User: My target is the regulatory protein RecX from Vibrio, or possibly one domain of it: MSFDLATCRQSALQLLSRRDHSEYELYQKLALKGHPAEVIDEVVKYVLELGYLSDARYAASQARQIVHKGYGEQRLRQQLKEKRVAEEVIEQALAEQTIDWFELAKEVAHKKFKSGISHERSQYAKQVRYLQYRGFNFEQIRYALQASESDE

The starting design is an 87-residue minibinder: GKEELAARIGEIRREYAKAVKEMLGDDEQAQRLLQLADRGHETMLKKLAKAKTEEERQKVVREMEDGKEVFIEFVRQEKAKREAAAQ

Computed backbone of the complex, before any changes:
Amino acid sequence: MSFDLATCRQSALQLLSRRDHSEYELYQKLALKGHPAEVIDEVVKYVLELGYLSDARYAASQARQIVHKGYGEQRLRQQLKEKRVAEEVIEQALAEQTIDWFELAKEVAHKKFKSGISHERSQYAKQVRYLQYRGFNFEQIRYALQASESDE
Amino acid sequence: GKEELAARIGEIRREYAKAVKEMLGDDEQAQRLLQLADRGHETMLKKLAKAKTEEERQKVVREMEDGKEVFIEFVRQEKAKREAAAQ
Repeated sequence: MSFDLATCRQSALQLLSRRDHSEYELYQKLALKGHPAEVIDEVVKYVLELGYLSDARYAASQARQIVHKGYGEQRLRQQLKEKRVAEEVIEQALAEQTIDWFELAKEVAHKKFKSGISHERSQYAKQVRYLQYRGFNFEQIRYALQASESDE
Repeated sequence: GKEELAARIGEIRREYAKAVKEMLGDDEQAQRLLQLADRGHETMLKKLAKAKTEEERQKVVREMEDGKEVFIEFVRQEKAKREAAAQ
């Protein structure tokens, strides 16, 4: 193989220097770069042992990004599952972040519907669909649209 | 002992910071590399605190030394890439 352990470690550091990755995502990217599986296994173990790679940190980072972008809890959970983050790690990360998804939905609704929440059925349905697309559940959406209506 | 290991940890962290600043400066990648190095040090400190045998402590020390060598080599290679791209 023209790519040895040192070359694969350098590839891993390049990726991790840009952002956190899940273990699964890092593996897939190193494979796409052409590194042999047995070399990738060793490098993933290496960066895990050094603390450069952590599914828990990845989950926390993604939670902060999701909140910053105004997306809901369902979107975050789907994203983390797609990156093969374990359910236990997802639950721990959500508990540690102390995210108020209800208030976030309200803030997102306020920014998107600046002219106010419409009580027209067709307009209300569009507002619900938008917040569903953002990943909020029905209770969070209900809170956001009722609270936004009462505020203005 | 623990005091010797704490001093060594501090030396390694300073070597990381010095290498990144001298070779890459202060751009966004340099900042993220320092954050990565800090995570590595934090993890090794936690492993050291949990180590119950001399064998375990020596393993942590070897991992820290190996991590330093790999990291500094990465920084040197990134500097070389930037110099080639500027030509």

How does it sit on the target?

Reply: The structures and binding effects described here all come from computation, and only experiments could confirm them.

The binder mainly uses its second and third helices. On helix 2, R32 and L33 lie against target S17, L36 meets target L16 and Y52, and R39 sits near target D20 and R57. Further along, T43 and M44 cover target L50, and K47 hydrogen-bonds to the backbone of target E49. On helix 3, E63 is near target E49, V70 touches target R9 and Y46, F74 rests against target Q10, L13 and Q14, and Q77 also meets Q10. From helix 1, Y16 hydrogen-bonds to target Y52.

I compare each mutant with the parent, meaning the best design up to that point. All substitutions are in the binder.

User: What does V70L do?

Reply: It scores about level with the parent. Leucine keeps valine's contacts from helix 3 to target R9 and Y46 and also reaches target L13. The extra reach brings no clear benefit, so V70 stays.

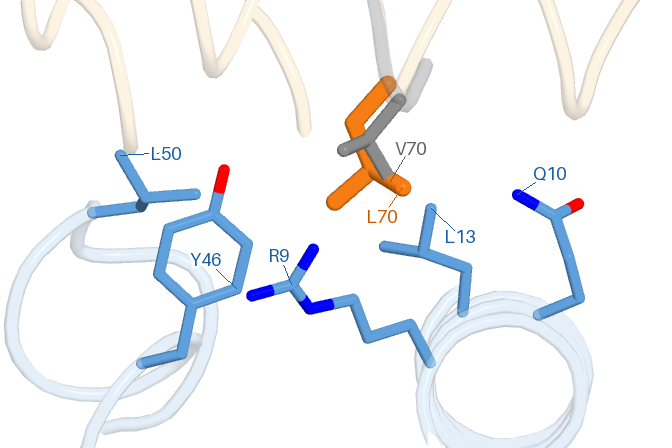
V70L near target R9, Q10, L13, Y46 and L50, with the old side chain gray, the new one orange and target residues blue. Dashes in these pictures mark polar contacts in a single prediction; the text goes by what most predictions agree on, which may be fewer bonds.

User: And E63L?

Reply: E63L is predicted to strengthen binding. Glutamate holds a negative charge close to target E49, whereas leucine nestles against target Y46, E49 and L50. Hydrogen bonds also appear from binder D66 to target Y46 and from binder K81 to target Q14. Relief of repulsion at that particular spot may explain the gain. This mutant becomes the parent.

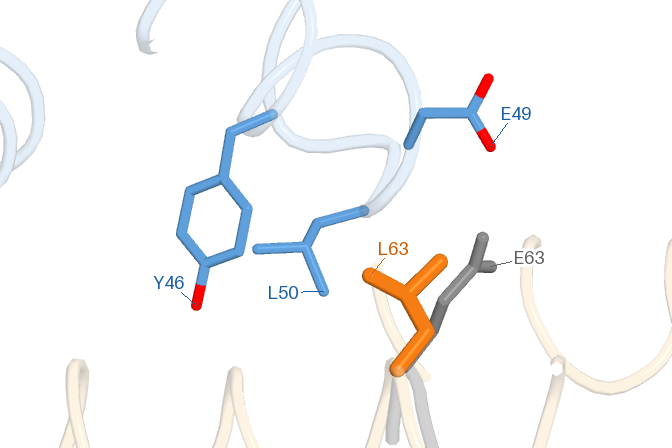
E63L beside target Y46, E49 and L50.

User: How does F71W fare?

Reply: It scores below the parent. On helix 3, phenylalanine only grazes target L13 and Y52. Tryptophan presses against both and hydrogen-bonds to Y52, while binder K81 loses its bond to target Q14. The larger ring may be hard to accommodate despite its added contacts. F71 is retained.

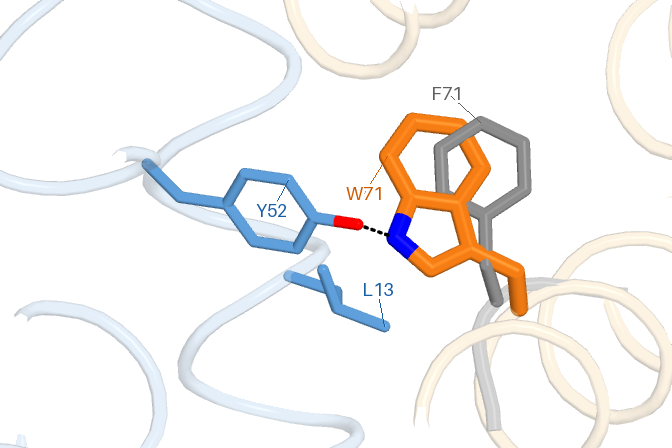
F71W with target L13 and Y52.

User: What about Q77E?

Reply: Predicted binding is essentially unchanged. The helix 3 glutamine rests against target Q10, which glutamate only brushes, and binder D66 gains a backbone hydrogen bond to target Y46. The parent keeps Q77.

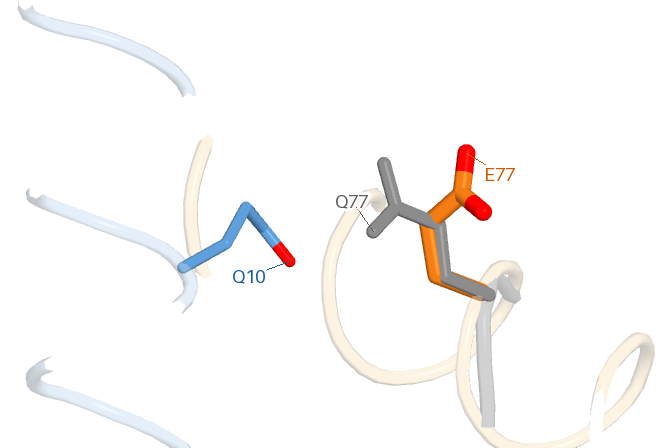
Q77E next to target Q10.

User: What happens with F71Y?

Reply: This mutant roughly ties with the parent and is not kept. Like phenylalanine, tyrosine makes only glancing contact with target L13 and Y52. An added hydroxyl seems tolerable, which fits the idea that tryptophan's difficulty is its bulk.

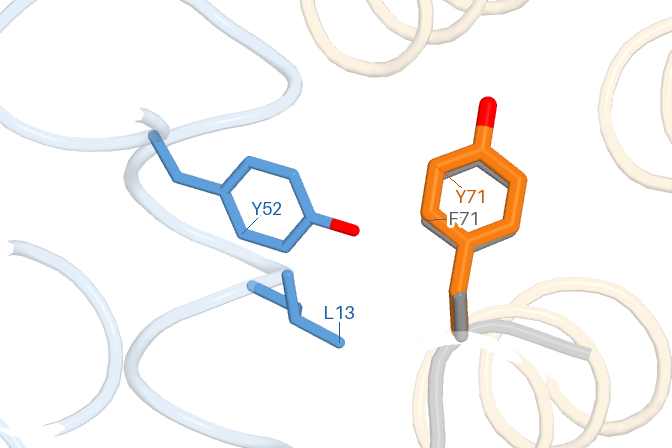
F71Y with target L13 and Y52.

User: And L36W, on helix 2?

Reply: It scores about the same. Leucine contacts target L16 and Y52, and tryptophan adds target L13 and S17, plus a hydrogen bond to the L16 backbone. However, binder L33 loses target S17, binder V70 loses target R9, and binder R32 moves its hydrogen bond from the backbone of target R18 to that of S17. The gains and losses may cancel, and L36 stays.

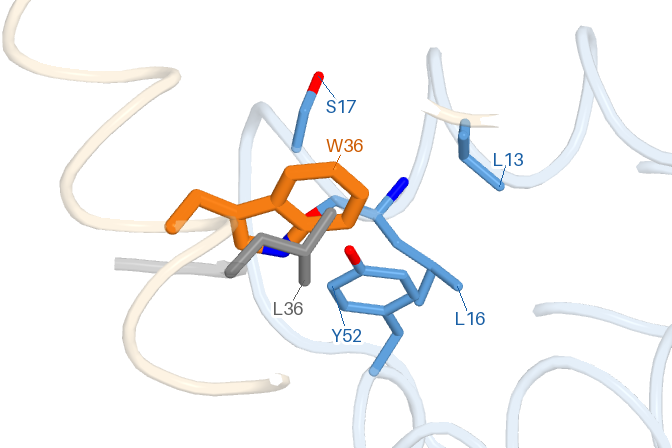
L36W among target L13, L16, S17 and Y52.

User: What does R39Y do?

Reply: R39Y scores above the parent. Arginine on helix 2 forms a salt bridge with target D20 but also brings its positive charge close to target R57. Tyrosine gives up the bridge and lies against R57, plausibly replacing repulsion with the favorable contact an aromatic ring can make with arginine.

Elsewhere, binder Y16 settles against target Y52, binder R32 meets target R19, and binder D66 gains a backbone hydrogen bond to target Y46. The new parent carries both E63L and R39Y.

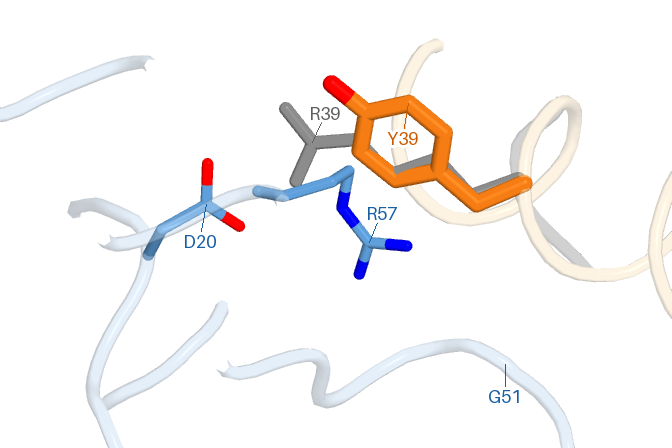
R39Y near target D20, G51 and R57.

User: How does Q77L compare?

Reply: It is on a par with the parent. Leucine leans on target Q10 as glutamine does, though binder F74 loses a backbone hydrogen bond to Q10. The position does not appear to need an amide, but Q77 remains.

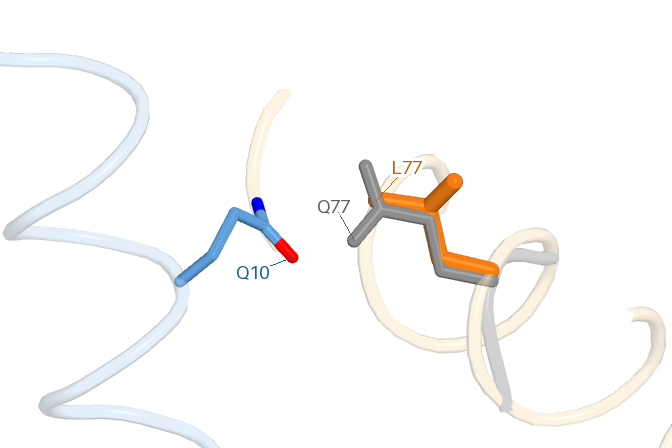
Q77L next to target Q10.

User: And E73I?

Reply: No real change in binding is predicted. Either side chain on helix 3 only skims target Q10, so the charge probably matters little. Binder Y16 loses its packing against target Y52, and the substitution is not carried forward.

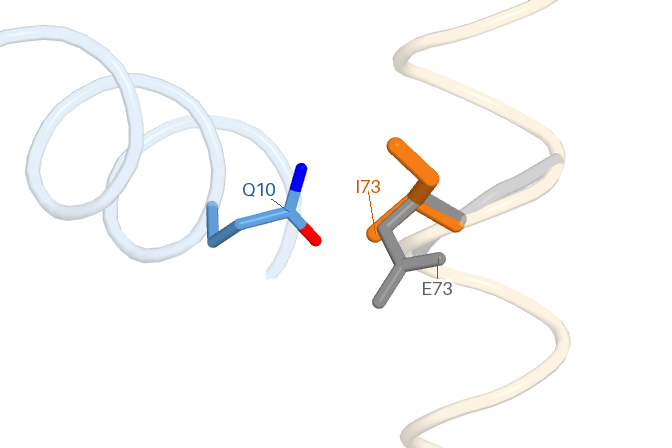
E73I near target Q10.

User: What about L36Q?

Reply: This substitution is predicted to weaken binding. Glutamine keeps leucine's contact with target Y52 but loses target L16, and binder Y16 no longer rests against Y52. Since tryptophan is tolerated here, the likely requirement is a hydrophobic side chain that covers target L16, a job for which a polar amide is poorly suited. L36 stays.

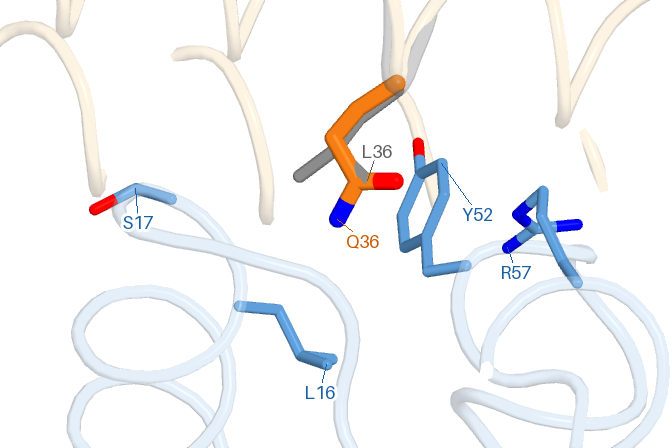
L36Q among target L16, S17, Y52 and R57.

User: How does R32T fare?

Reply: It scores level with the parent. In this parent, the helix 2 arginine hydrogen-bonds to the backbones of target L16 and R19, lies along S17, R19 and D20, and forms a salt bridge with D20. Threonine keeps only the S17 contact. The contacts do not explain why losing so much costs so little. R32 is kept.

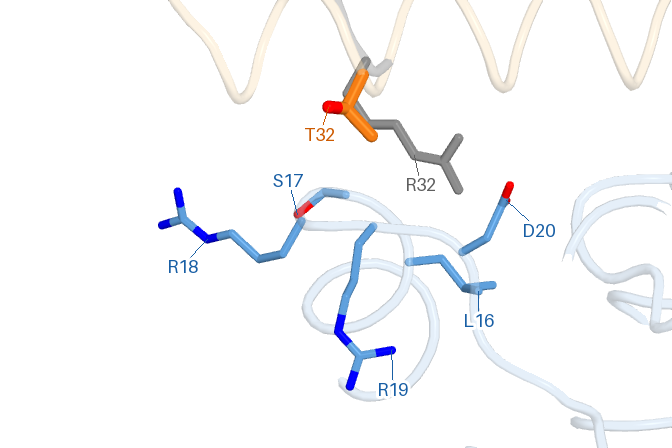
R32T beside target L16, S17, R18, R19 and D20.

User: What happens with L63F?

Reply: Predicted binding holds steady. Phenylalanine covers target Y46, E49 and L50 just as leucine does. Binder Y16 loses both its hydrogen bond and its packing with target Y52, and binder D66 loses its backbone bond to target Y46. The ring offers no net advantage, so L63 remains.

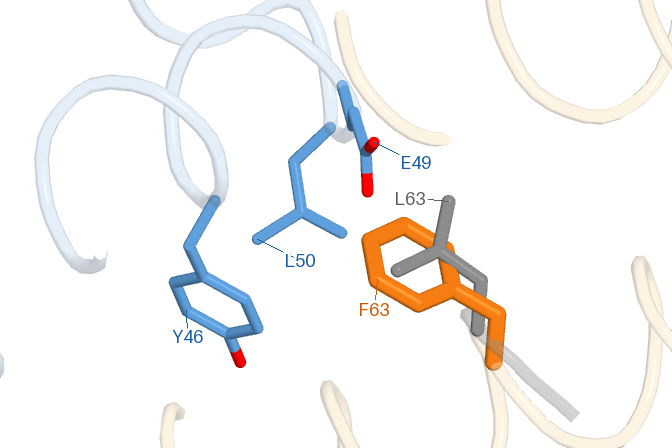
L63F beside target Y46, E49 and L50.

User: And F71I?

Reply: The mutant and the parent score alike. Isoleucine sits more closely against target L13 and Y52 than phenylalanine does, but binder Y16 loses its hydrogen bond and packing with Y52. One contact may simply be traded for another, and F71 stays.

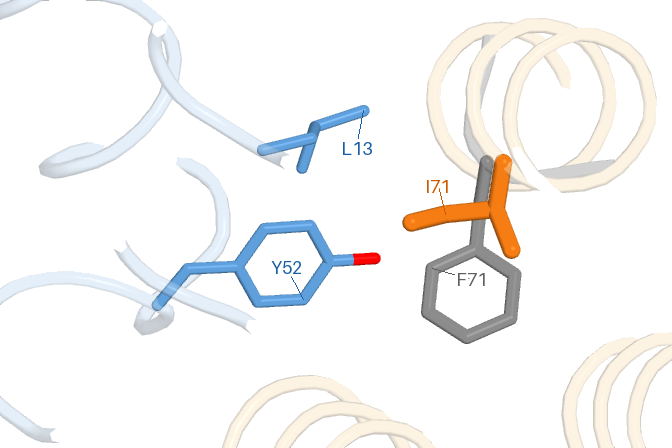
F71I with target L13 and Y52.

User: What does D66E do?

Reply: It leaves predicted binding about where it is. Aspartate on helix 3 makes a salt bridge with target R9 and hydrogen bonds with target Y46, while the longer glutamate hardly meets Y46. Binder G67 also loses its backbone bond to Y46, and binder Y16 its packing with target Y52. These losses do not account for the even result. The parent keeps D66.

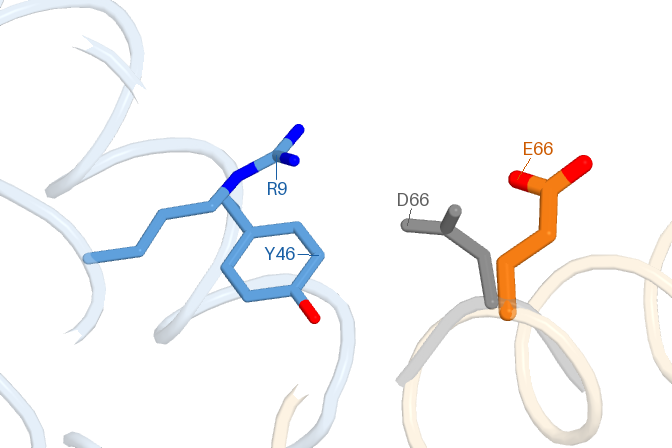
D66E near target R9 and Y46.

User: How about L63D?

Reply: It scores about the same as the parent, so L63 stays. Aspartate gives up leucine's contacts with target Y46 and E49 and only grazes L50. Binder K47 switches from resting on target E49 to bonding with its backbone, binder Y16 loses its packing with target Y52, and binder D66 loses its backbone bond to target Y46.

This cautions against crediting the E63L gain to hydrophobic contact alone. Perhaps the shorter aspartate keeps its charge farther from target E49 than glutamate does, though the two comparisons involve different parents.

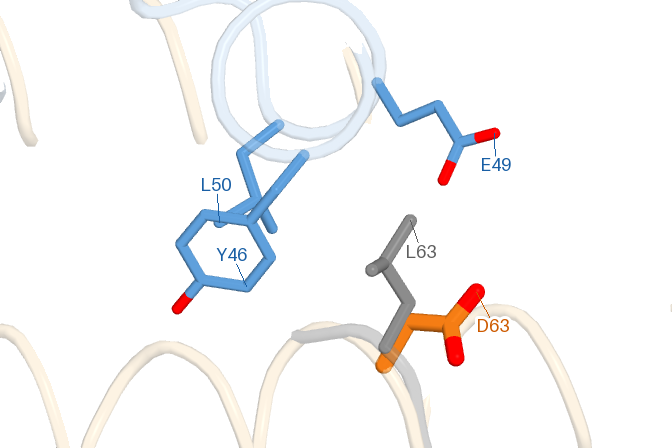
L63D beside target Y46, E49 and L50.

User: And L34K?

Reply: The prediction is neutral. Neither leucine nor lysine at this helix 2 position makes lasting contact with the target, which probably explains the tolerance. Binder Y16 again loses its packing with target Y52, and L34 is retained.

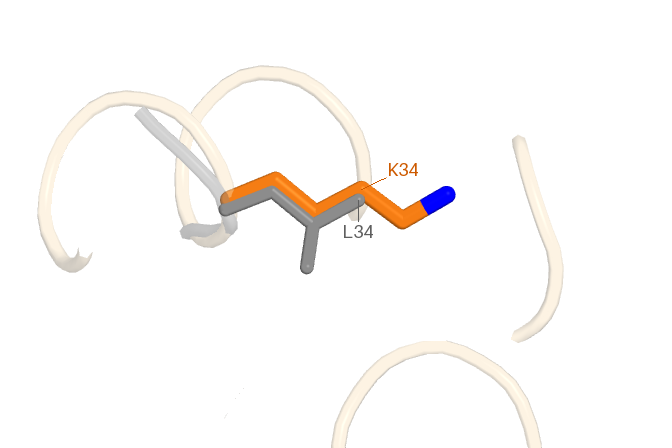
L34K on the binder, with no target residue close enough to be drawn.

User: What about E73V?

Reply: It scores neither clearly above nor below the parent. Glutamate's faint contact with target Q10 disappears with valine, as does the packing of binder Y16 against target Y52. As with isoleucine, the position looks peripheral, and E73 stays.

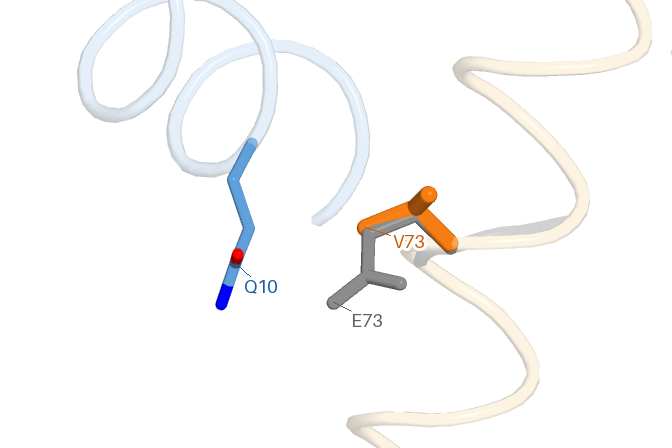
E73V near target Q10.

User: How does K47Y fare?

Reply: It comes out about even with the parent. Lysine on helix 2 lies against target E49, and tyrosine keeps that contact while adding a hydrogen bond to the E49 backbone. Binder Y16 loses its packing with target Y52. The new bond yields no net gain, so K47 remains.

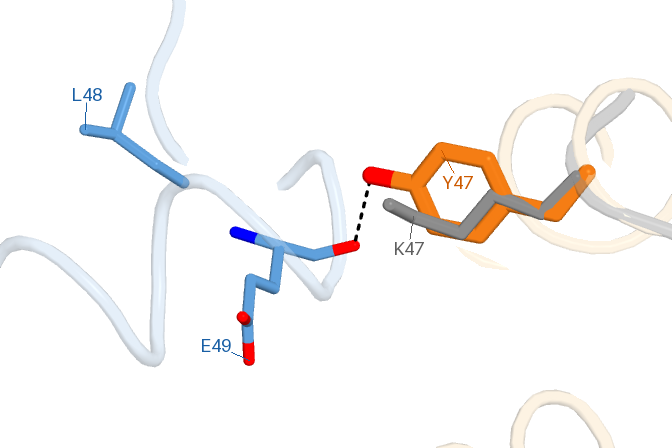
K47Y beside target L48 and E49.

User: Which design ranks best overall?

Reply: The one carrying E63L and R39Y, which scores far above the start and has a confidently predicted interface. Its sequence is: GKEELAARIGEIRREYAKAVKEMLGDDEQAQRLLQLADYGHETMLKKLAKAKTEEERQKVVRLMEDGKEVFIEFVRQEKAKREAAAQ

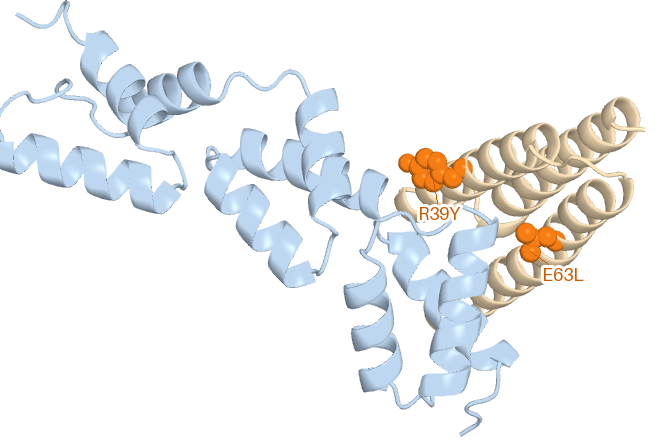
The whole final complex, with the target pale blue, the binder pale orange and the substituted side chains Y39 and L63 as orange spheres.

User: So what does this target want from a binder?

Reply: The predictions favor uncharged side chains beside two of the target's charges: tyrosine at binder position 39 against target R57, and leucine or phenylalanine at 63 against target Y46, E49 and L50, although the short aspartate is tolerated there too. They also favor a hydrophobic residue at 36, leucine or tryptophan, covering target L16 and Y52.

Around these positions, binder T43 and M44 cover target L50, binder F74 lies along the target helix bearing Q10, L13 and Q14, and binder Y16 bonds to target Y52, though no mutant tests these residues directly. Binder R32 and D66 supply salt bridges in the model, yet each can be replaced without clear cost. Binder positions 34, 47, 70, 73 and 77 also accept the substitutions tried.

The choices the predictions disfavor are arginine at 39 and glutamate at 63, which both reach toward a like charge, polar glutamine at 36, and bulky tryptophan at 71, where phenylalanine, tyrosine and isoleucine serve about equally well.